# Substitutions in a minibinder against sigma-54

The target is RNA polymerase subunit sigma-54 from Bacteroidota, or possibly one domain of it.

Target sequence: MTINIQSINFTADGKLIDFAKKKIEKLEQFYDKILSAEVVFKVENASDRINKFAEIKLRIVGDDVIVKKTCKTFEEAIDLNVRAAERILKKHKETSDN

Starting minibinder sequence: QFGAELALDKRGEIFILRYRGRNYWMDAETVLDVREEDSGDVARMMRMMRPAARARGRERRRLVRRLRREFAQ

A model of the two together, with the target as the first chain:
């Protein structure tokens, strides 16, 4: 699985990048049909503390899984996104198993 | 309008949008987080799905049935 991470309007540190990669790689342990993961981090232009946006798009043959969330931290957003992606992947596997 | 198909999973929790030969699987929180500045037909359809994403149960299913007719044209 190829993992591409980009950040918009800030520079993501190596610890955040490593955290995101490790969390996303756990998905591959259960779902070997994932071709790539595109991750976008962004600091939203909001006046409150809940302004750390993360999006994960997983590419599977013929299908995409899209999860995104804005949280107080990028790590929380990634963790919640990965949990949501896991639920969606389980459903996808059920539908594609004959 | 789009020539797209919209469905929910059996539990009514996951939106599945088929458009131009691809399926896009997303949860309600993802639909609600779609941005006004996001471009393209999938983003436009996600913005139209917001009321269904805010709703639950029977109301969500009702709104999805209505959207299915709009998206299919």
């Amino acid at each position: 699985m190829t993992i591409n991470i980009q950040s918009i309007n800030f520079t993501a540190d190596g610890k955040l990048i490593d955290f995101a990669k490790k969390k996303i790689e756990k998905l591959e342990q259960f779902y070997d049909k994932i071709l790539s993961a595109e991750v976008v981090f962004k600091v939203e232009n909001a006046s409150d503390r809940i302004n750390k946006f993360a999006e994960i798009k997983l590419r599977i043959v013929g299908d995409d899984v899209i999860v995104k969330k804005t949280c107080k931290t990028f790590e929380e957003a990634i963790d919640l996104n990965v949990r949501a992606a896991e639920r969606i992947l389980k459903k996808h596997k059920e539908t594609s198993d004959n | 309008q789009f020539g797209a198909e919209l469905a929910l999973d059996k539990r009514g929790e996951i939106f599945i949008l088929r458009y131009r030969g691809r399926n896009y699987w997303m949860d309600a929180e993802t639909v609600l987080d779609v941005r006004e500045e996001d471009s393209g037909d999938v983003a436009r359809m996600m913005r139209m799905m917001r009321p269904a994403a805010r709703a639950r149960g029977r109301e969500r299913r009702r709104l999805v049935r209505r959207l299915r007719r709009e998206f299919a044209q």

All structures and effects on binding described here are computer predictions, not measurements.

## 1. Variant R35Q

The substitution R35Q is predicted to strengthen binding, and this variant becomes the parent sequence. Arg35, in a binder loop, forms a salt bridge with target Glu44 and a hydrogen bond with Thr70, whereas the shorter, neutral Gln35 only grazes them. The contacts do not explain the gain.

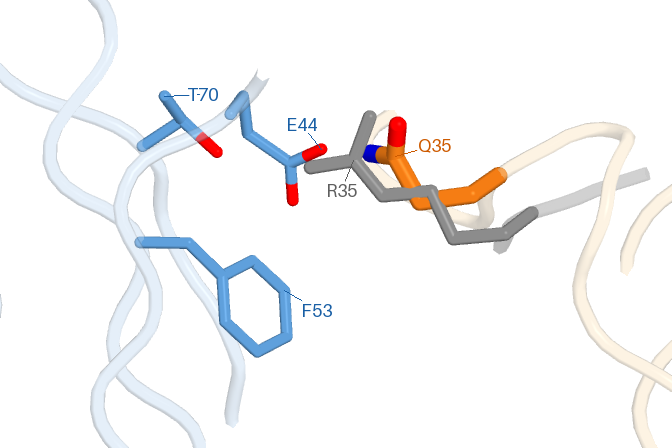
R35Q beside target Glu44, Phe53 and Thr70, with the old side chain in gray, the new one in orange and target residues in blue. These views use one predicted model apiece and draw its polar contacts as dashes; only those that persist from model to model count as bonds in the text.

## 2. Variant M26W

With M26W, the design is expected to be a much weaker binder, so methionine stays. Met26, on the binder's third strand, makes only marginal contact with target Ile66 and Ile88. The tryptophan variant cannot be placed reliably on the target, perhaps because a rigid indole does not fit where flexible methionine does.

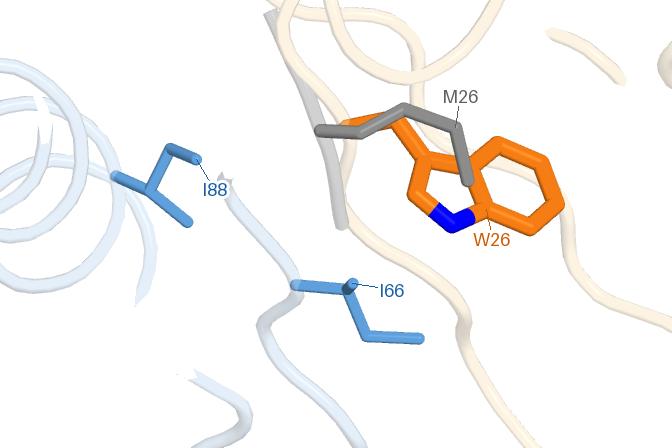
M26W with target Ile66 and Ile88.

## 3. Variant Y24K, D38Q

Together, Y24K and D38Q underperform severely in silico and are dropped. On the binder's third strand, Tyr24 rests against target Asp64 and Ile66, while Lys24 keeps only Ile66. The binder's loop residue Asp38 pairs with target Lys68, but neutral Gln38 finds no lasting partner. Binder Asp33 also loses its hydrogen bond to target Thr70. The missing ring, the missing charge or both could be responsible.

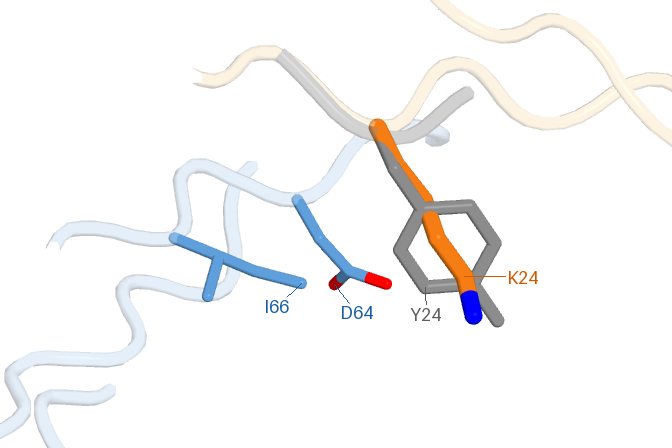
Y24K with target Asp64 and Ile66.

## 4. Variant W25Y

W25Y is predicted to weaken binding greatly and is not kept. Trp25, on the binder's third strand, lies against target Asp63, Val65, Ile88, Lys91 and His92 and hydrogen-bonds to Asp63, while its backbone pairs with Asp64 and Ile66. Tyr25 preserves the pairing but loses the Asp63 hydrogen bond and the Lys91 contact. The larger indole probably spans the target's strand and helix more fully.

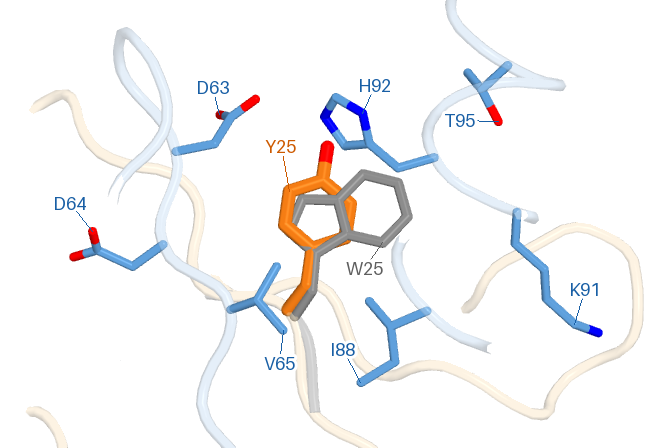
W25Y among target residues including Asp63, Val65, Ile88, Lys91 and His92.

## 5. Variant I14D, M26W

The variant combining I14D and M26W is expected to be a far weaker binder, and the parent sequence stands. The binder's loop residue Ile14 sits against target Ile88 and Lys91, and Met26 brushes target Ile66 and Ile88. After the substitutions, no reliable complex emerges. Aspartate seems ill suited to a nonpolar contact, but M26W is very damaging alone, so the effect of I14D is unknown.

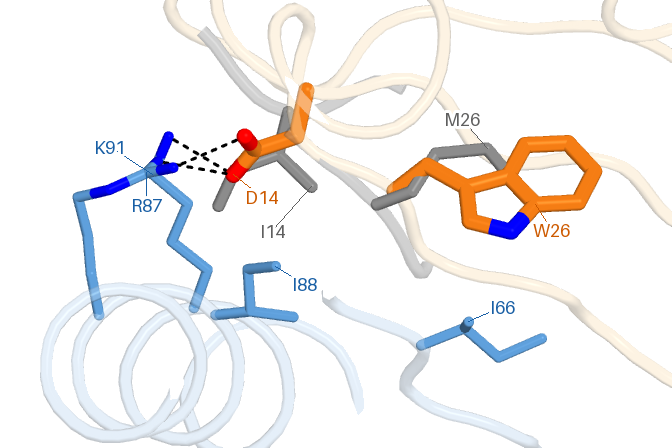
I14D and M26W with target Ile66, Arg87, Ile88 and Lys91.

## 6. Variant R22W

R22W underperforms by a wide margin in silico and is discarded. Arg22, on the binder's third strand, forms a salt bridge with target Asp64, although it also lies near the target's positive Arg59. With tryptophan, the binding mode becomes uncertain. Any relief from repulsion seems outweighed by the lost charge pair or the added bulk.

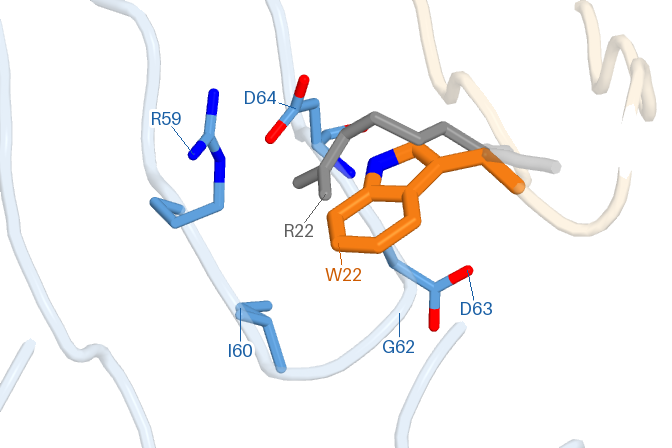
R22W with target Arg59, Ile60, Gly62, Asp63 and Asp64.

## 7. Variant T30I

T30I is predicted to weaken binding sharply, leaving the parent sequence unchanged. Thr30, in the binder's first helix, touches target Ile66, Val67 and Lys68 and hydrogen-bonds to the Lys68 backbone. The isoleucine variant yields no dependable structure of the complex. A larger side chain without a hydroxyl plausibly fits poorly so close to the target's backbone.

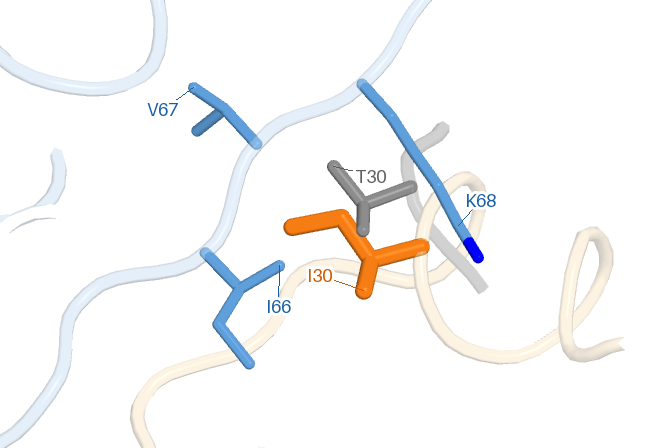
T30I with target Ile66, Val67 and Lys68.

## 8. Variant T30S

T30S outperforms the parent sequence in silico and is carried forward with R35Q. Ser30 gives up packing against target Ile66 but still touches Val67 and Lys68 and keeps the hydrogen bond to the Lys68 backbone. Binder Asp33 gains a hydrogen bond to the backbone of target Thr70, and binder Gln35 now leans on and hydrogen-bonds to target Lys42. The benefit may come from these neighboring adjustments.

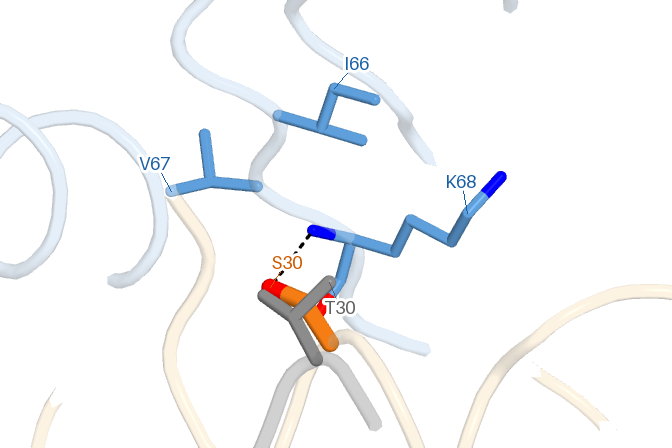
T30S with target Ile66, Val67 and Lys68.

## 9. Variant K10D, D33Q

With K10D and D33Q, the design is expected to be a stronger binder, and both join the parent sequence. In a binder loop, Lys10 hardly meets target Lys91, whereas Asp10 forms a salt bridge with it. In the binder's first helix, Gln33 removes a negative charge near target Glu44. It retains contact with target Lys68 and a hydrogen bond to Thr70, but lets go of Phe53, Lys69 and the Thr70 backbone.

Elsewhere, binder Trp25 and Ser30 gain hydrogen bonds to target Asp63 and the Ile66 backbone, respectively, and binder Met46 leaves target Lys68. Both substitutions appear to improve charge matching, but neither can be credited alone.

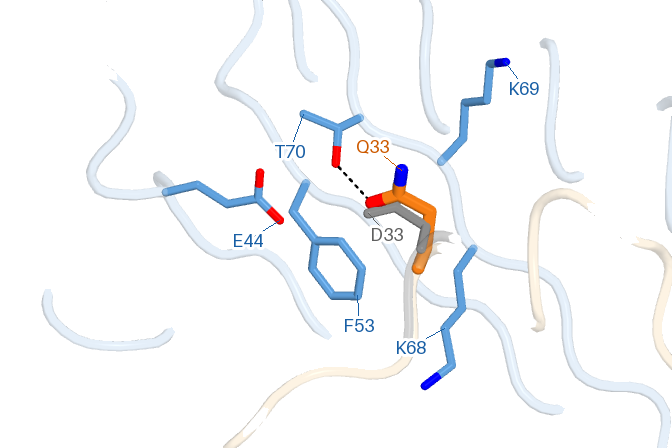
D33Q with target Glu44, Phe53, Lys68, Lys69 and Thr70.

## 10. Variant G21S

Predicted binding is essentially unchanged by G21S, which is not adopted. Glycine and serine in this binder loop both merely skim target Gly62, so the added hydroxyl finds no partner on the target.

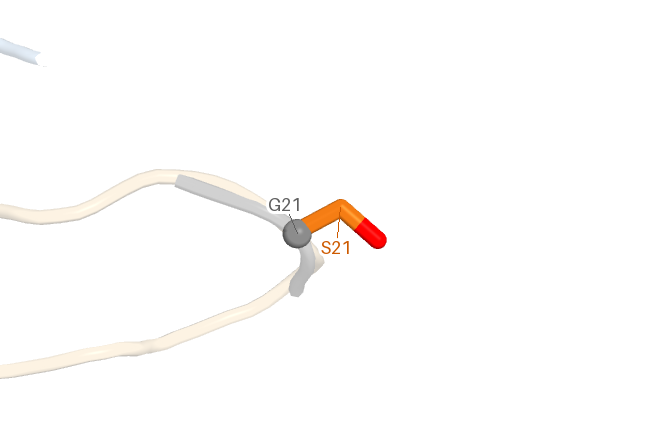
G21S, with no target residue close enough to be drawn.

## 11. Variant S30T

The reversion S30T performs on a par with the parent sequence in silico, so serine stays. Both side chains hydrogen-bond to the target backbone at Ile66 and Lys68, and threonine adds packing against Ile66. Binder Arg22 gains a hydrogen bond to the backbone of target Ile60, while binder Trp25 loses its bond to target Asp63. Serine's earlier advantage seems to depend on the surrounding sequence.

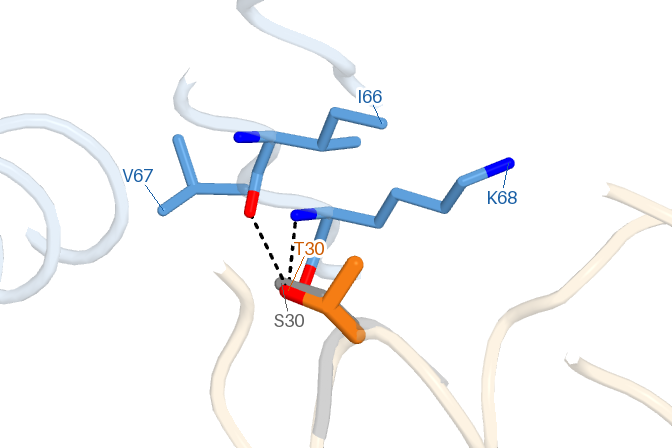
S30T with target Ile66, Val67 and Lys68.

## 12. Variant W25Q

W25Q is predicted to weaken binding and is set aside. Gln25 maintains the backbone pairing with target Asp64 and Ile66, but of tryptophan's other partners only Ile88 remains. New links from binder Asp9 to target Lys91 and from binder Arg22 to the backbone of target Ile60 apparently cannot replace the broad aromatic surface.

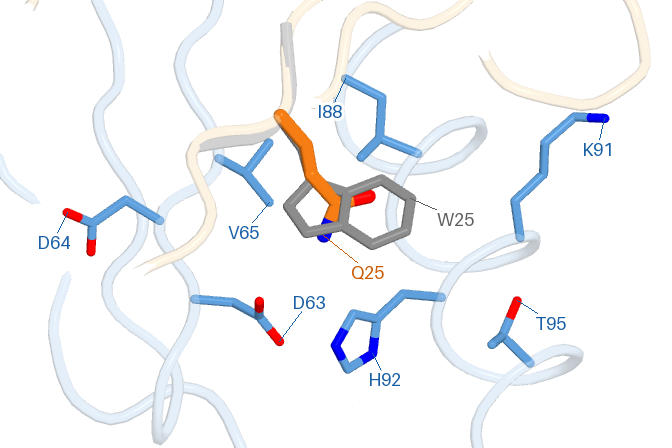
W25Q among target residues including Asp63, Val65, Ile88, Lys91 and His92.

## 13. Variant W25Y

Made on the current parent sequence, W25Y again underperforms in silico, though less severely, and tryptophan stays. As before, Tyr25 lacks the hydrogen bond to target Asp63 and the contact with Lys91. Binder Asp9 and Arg22 gain the same links as with W25Q, while binder Asn23 loses packing against target Asp63. An aromatic ring alone seems insufficient here.

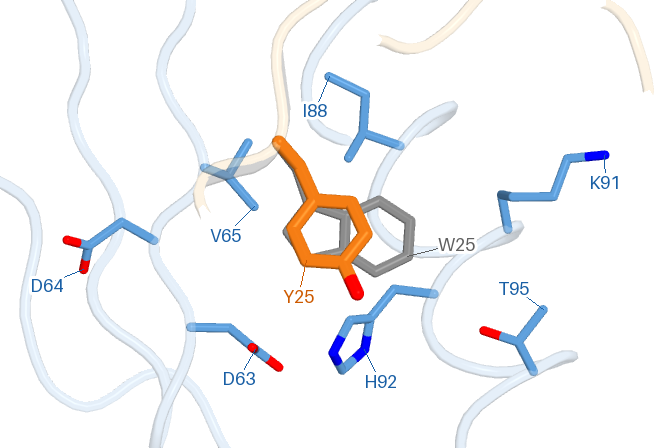
W25Y beside target residues including Asp63, Val65, Ile88, Lys91 and His92.

## 14. Variant D38E

The D38E variant is expected to bind about as well as the parent sequence, which is retained. Either acid in this binder loop forms a salt bridge with target Lys68 while lying near the negative Glu55. The extra methylene appears tolerated, although binder Trp25 loses its hydrogen bond to target Asp63.

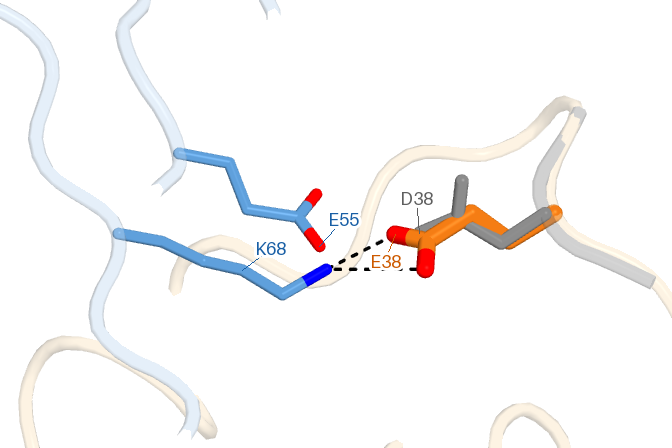
D38E with target Glu55 and Lys68.

## 15. Variant G21M

G21M makes little difference in silico, and glycine stays. Even the long methionine scarcely reaches target Gly62 from this binder loop. The hydrogen bond between binder Trp25 and target Asp63 again disappears without clear cost, suggesting that tryptophan's value lies mainly in its packing.

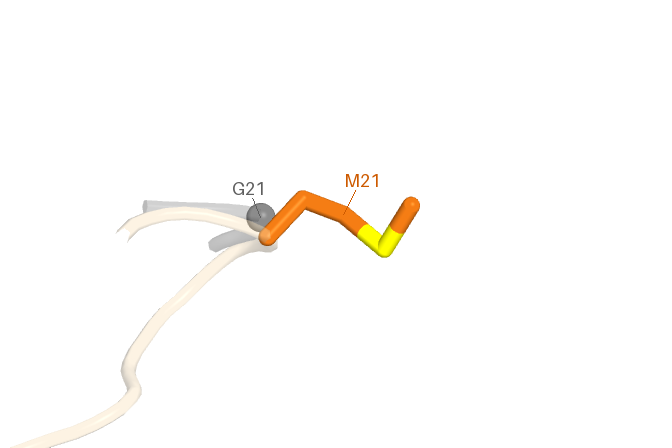
G21M, with no target residue near enough to be shown.

## 16. Variant W25V

W25V is expected to give a much weaker binder and is rejected. Of tryptophan's contacts, the small, branched Val25 keeps only target Ile88 and the backbone pairing with Ile66, and it now meets Val67 and Ala84.

The binder settles into a different position: its Gly21 and Asn23 pair with the target backbone at Asp64 and Ile66, respectively, and its Arg18 forms a salt bridge with target Asp63. Binder Asp9 and Asp10 lose target Lys91, and binder Ile14 loses target Ile88. Tryptophan may therefore help set how the two strands line up.

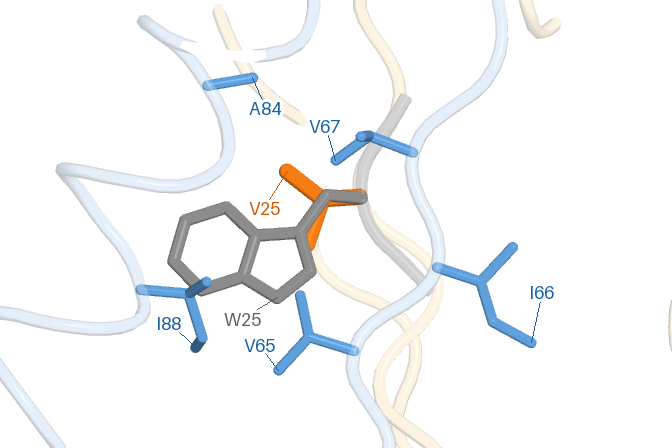
W25V, with the old binder laid onto the new pose, beside target Val65, Ile66, Val67, Ala84 and Ile88.

## 17. Variant Q33S

Q33S is predicted to leave binding much as it is and is not carried forward. In the binder's first helix, the shorter Ser33 still touches target Lys68 but loses the hydrogen bond to Thr70. New contacts of binder Tyr24 with target Ile66, and of binder Met46 with target Lys68, may compensate.

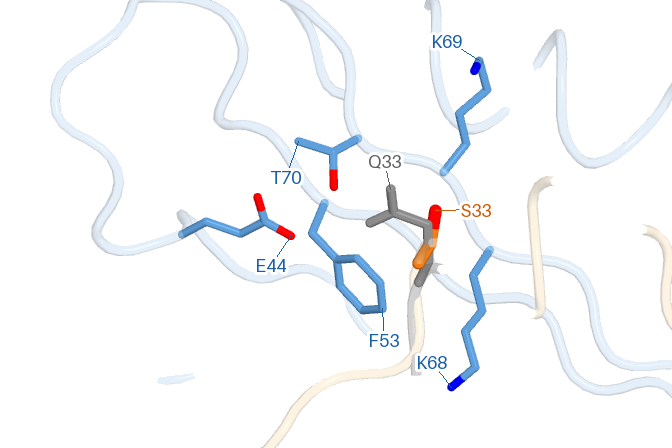
Q33S with target Glu44, Phe53, Lys68, Lys69 and Thr70.

## 18. Variant D9I, Y24F

Combined, D9I and Y24F roughly match the parent sequence in silico, and neither is kept. In a binder loop, Ile9 rests against target Lys91 as Asp9 does, and binder Asp10 adds packing there. Binder Phe24 keeps target Asp64 and picks up Ile66. The tyrosine hydroxyl looks dispensable, unless the two substitutions offset each other.

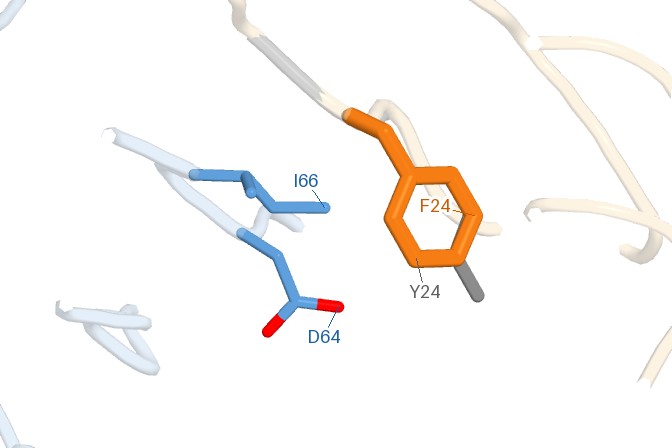
Y24F with target Asp64 and Ile66.

## 19. Variant Q35Y

Q35Y is predicted to weaken binding greatly, so glutamine remains. In the parent sequence, the binder's Gln35 hydrogen-bonds to target Lys42 and Glu44 and lies against Lys42 and Phe53. Tyr35 trades all of this for a hydrogen bond to target Asp63. Binder Glu37 loses its salt bridge with target Lys42, and binder Asp38 is no longer near target Glu55. This suggests that the bulky ring fits the original site poorly and the binder repositions.

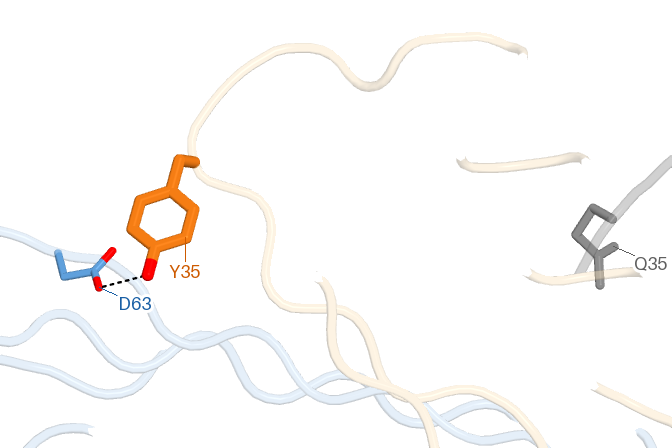
Q35Y, with the old binder laid onto the new pose, beside target Asp63.

## The final design and what the target favors

The best design is variant 9, carrying K10D, T30S, D33Q and R35Q. It is expected to be a much stronger binder than the starting sequence, and its interface is modelled with confidence.

Final sequence: QFGAELALDDRGEIFILRYRGRNYWMDAESVLQVQEEDSGDVARMMRMMRPAARARGRERRRLVRRLRREFAQ

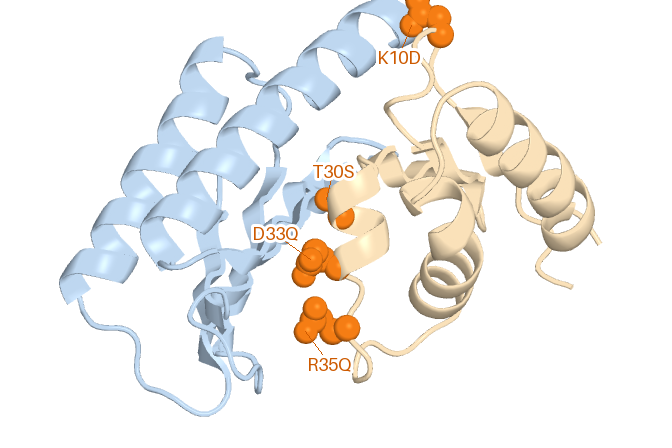
The final complex, with the target in pale blue, the binder in pale orange and side chains that differ from the start as orange spheres.

The predictions favor a binder strand whose Asn23 and Trp25 pair with the target backbone at Gly62, Asp64 and Ile66. Binder position 25 prefers tryptophan, which also reaches Ile88, Lys91 and His92 on the target helix, over tyrosine, glutamine or valine. Beside it, the models support arginine at 22, methionine at 26 and probably an aromatic ring at 24. Binder position 30 suits a small hydroxyl side chain, serine or threonine, that can bond to the target backbone.

Around this core, the predictions favor acids facing the target's lysines: binder Asp10, Glu29, Glu37 and Asp38 meet target Lys91, Lys69, Lys42 and Lys68, respectively, although no variant isolates the worth of any one pair. Near target Glu44, neutral polar residues do well, with glutamine or serine at binder position 33 and glutamine at 35. Binder position 21 tolerates both substitutions tried. The models disfavor tryptophan at binder positions 22 and 26, isoleucine at 30 and tyrosine at 35, as well as the combined loss of the ring at 24 and the acid at 38.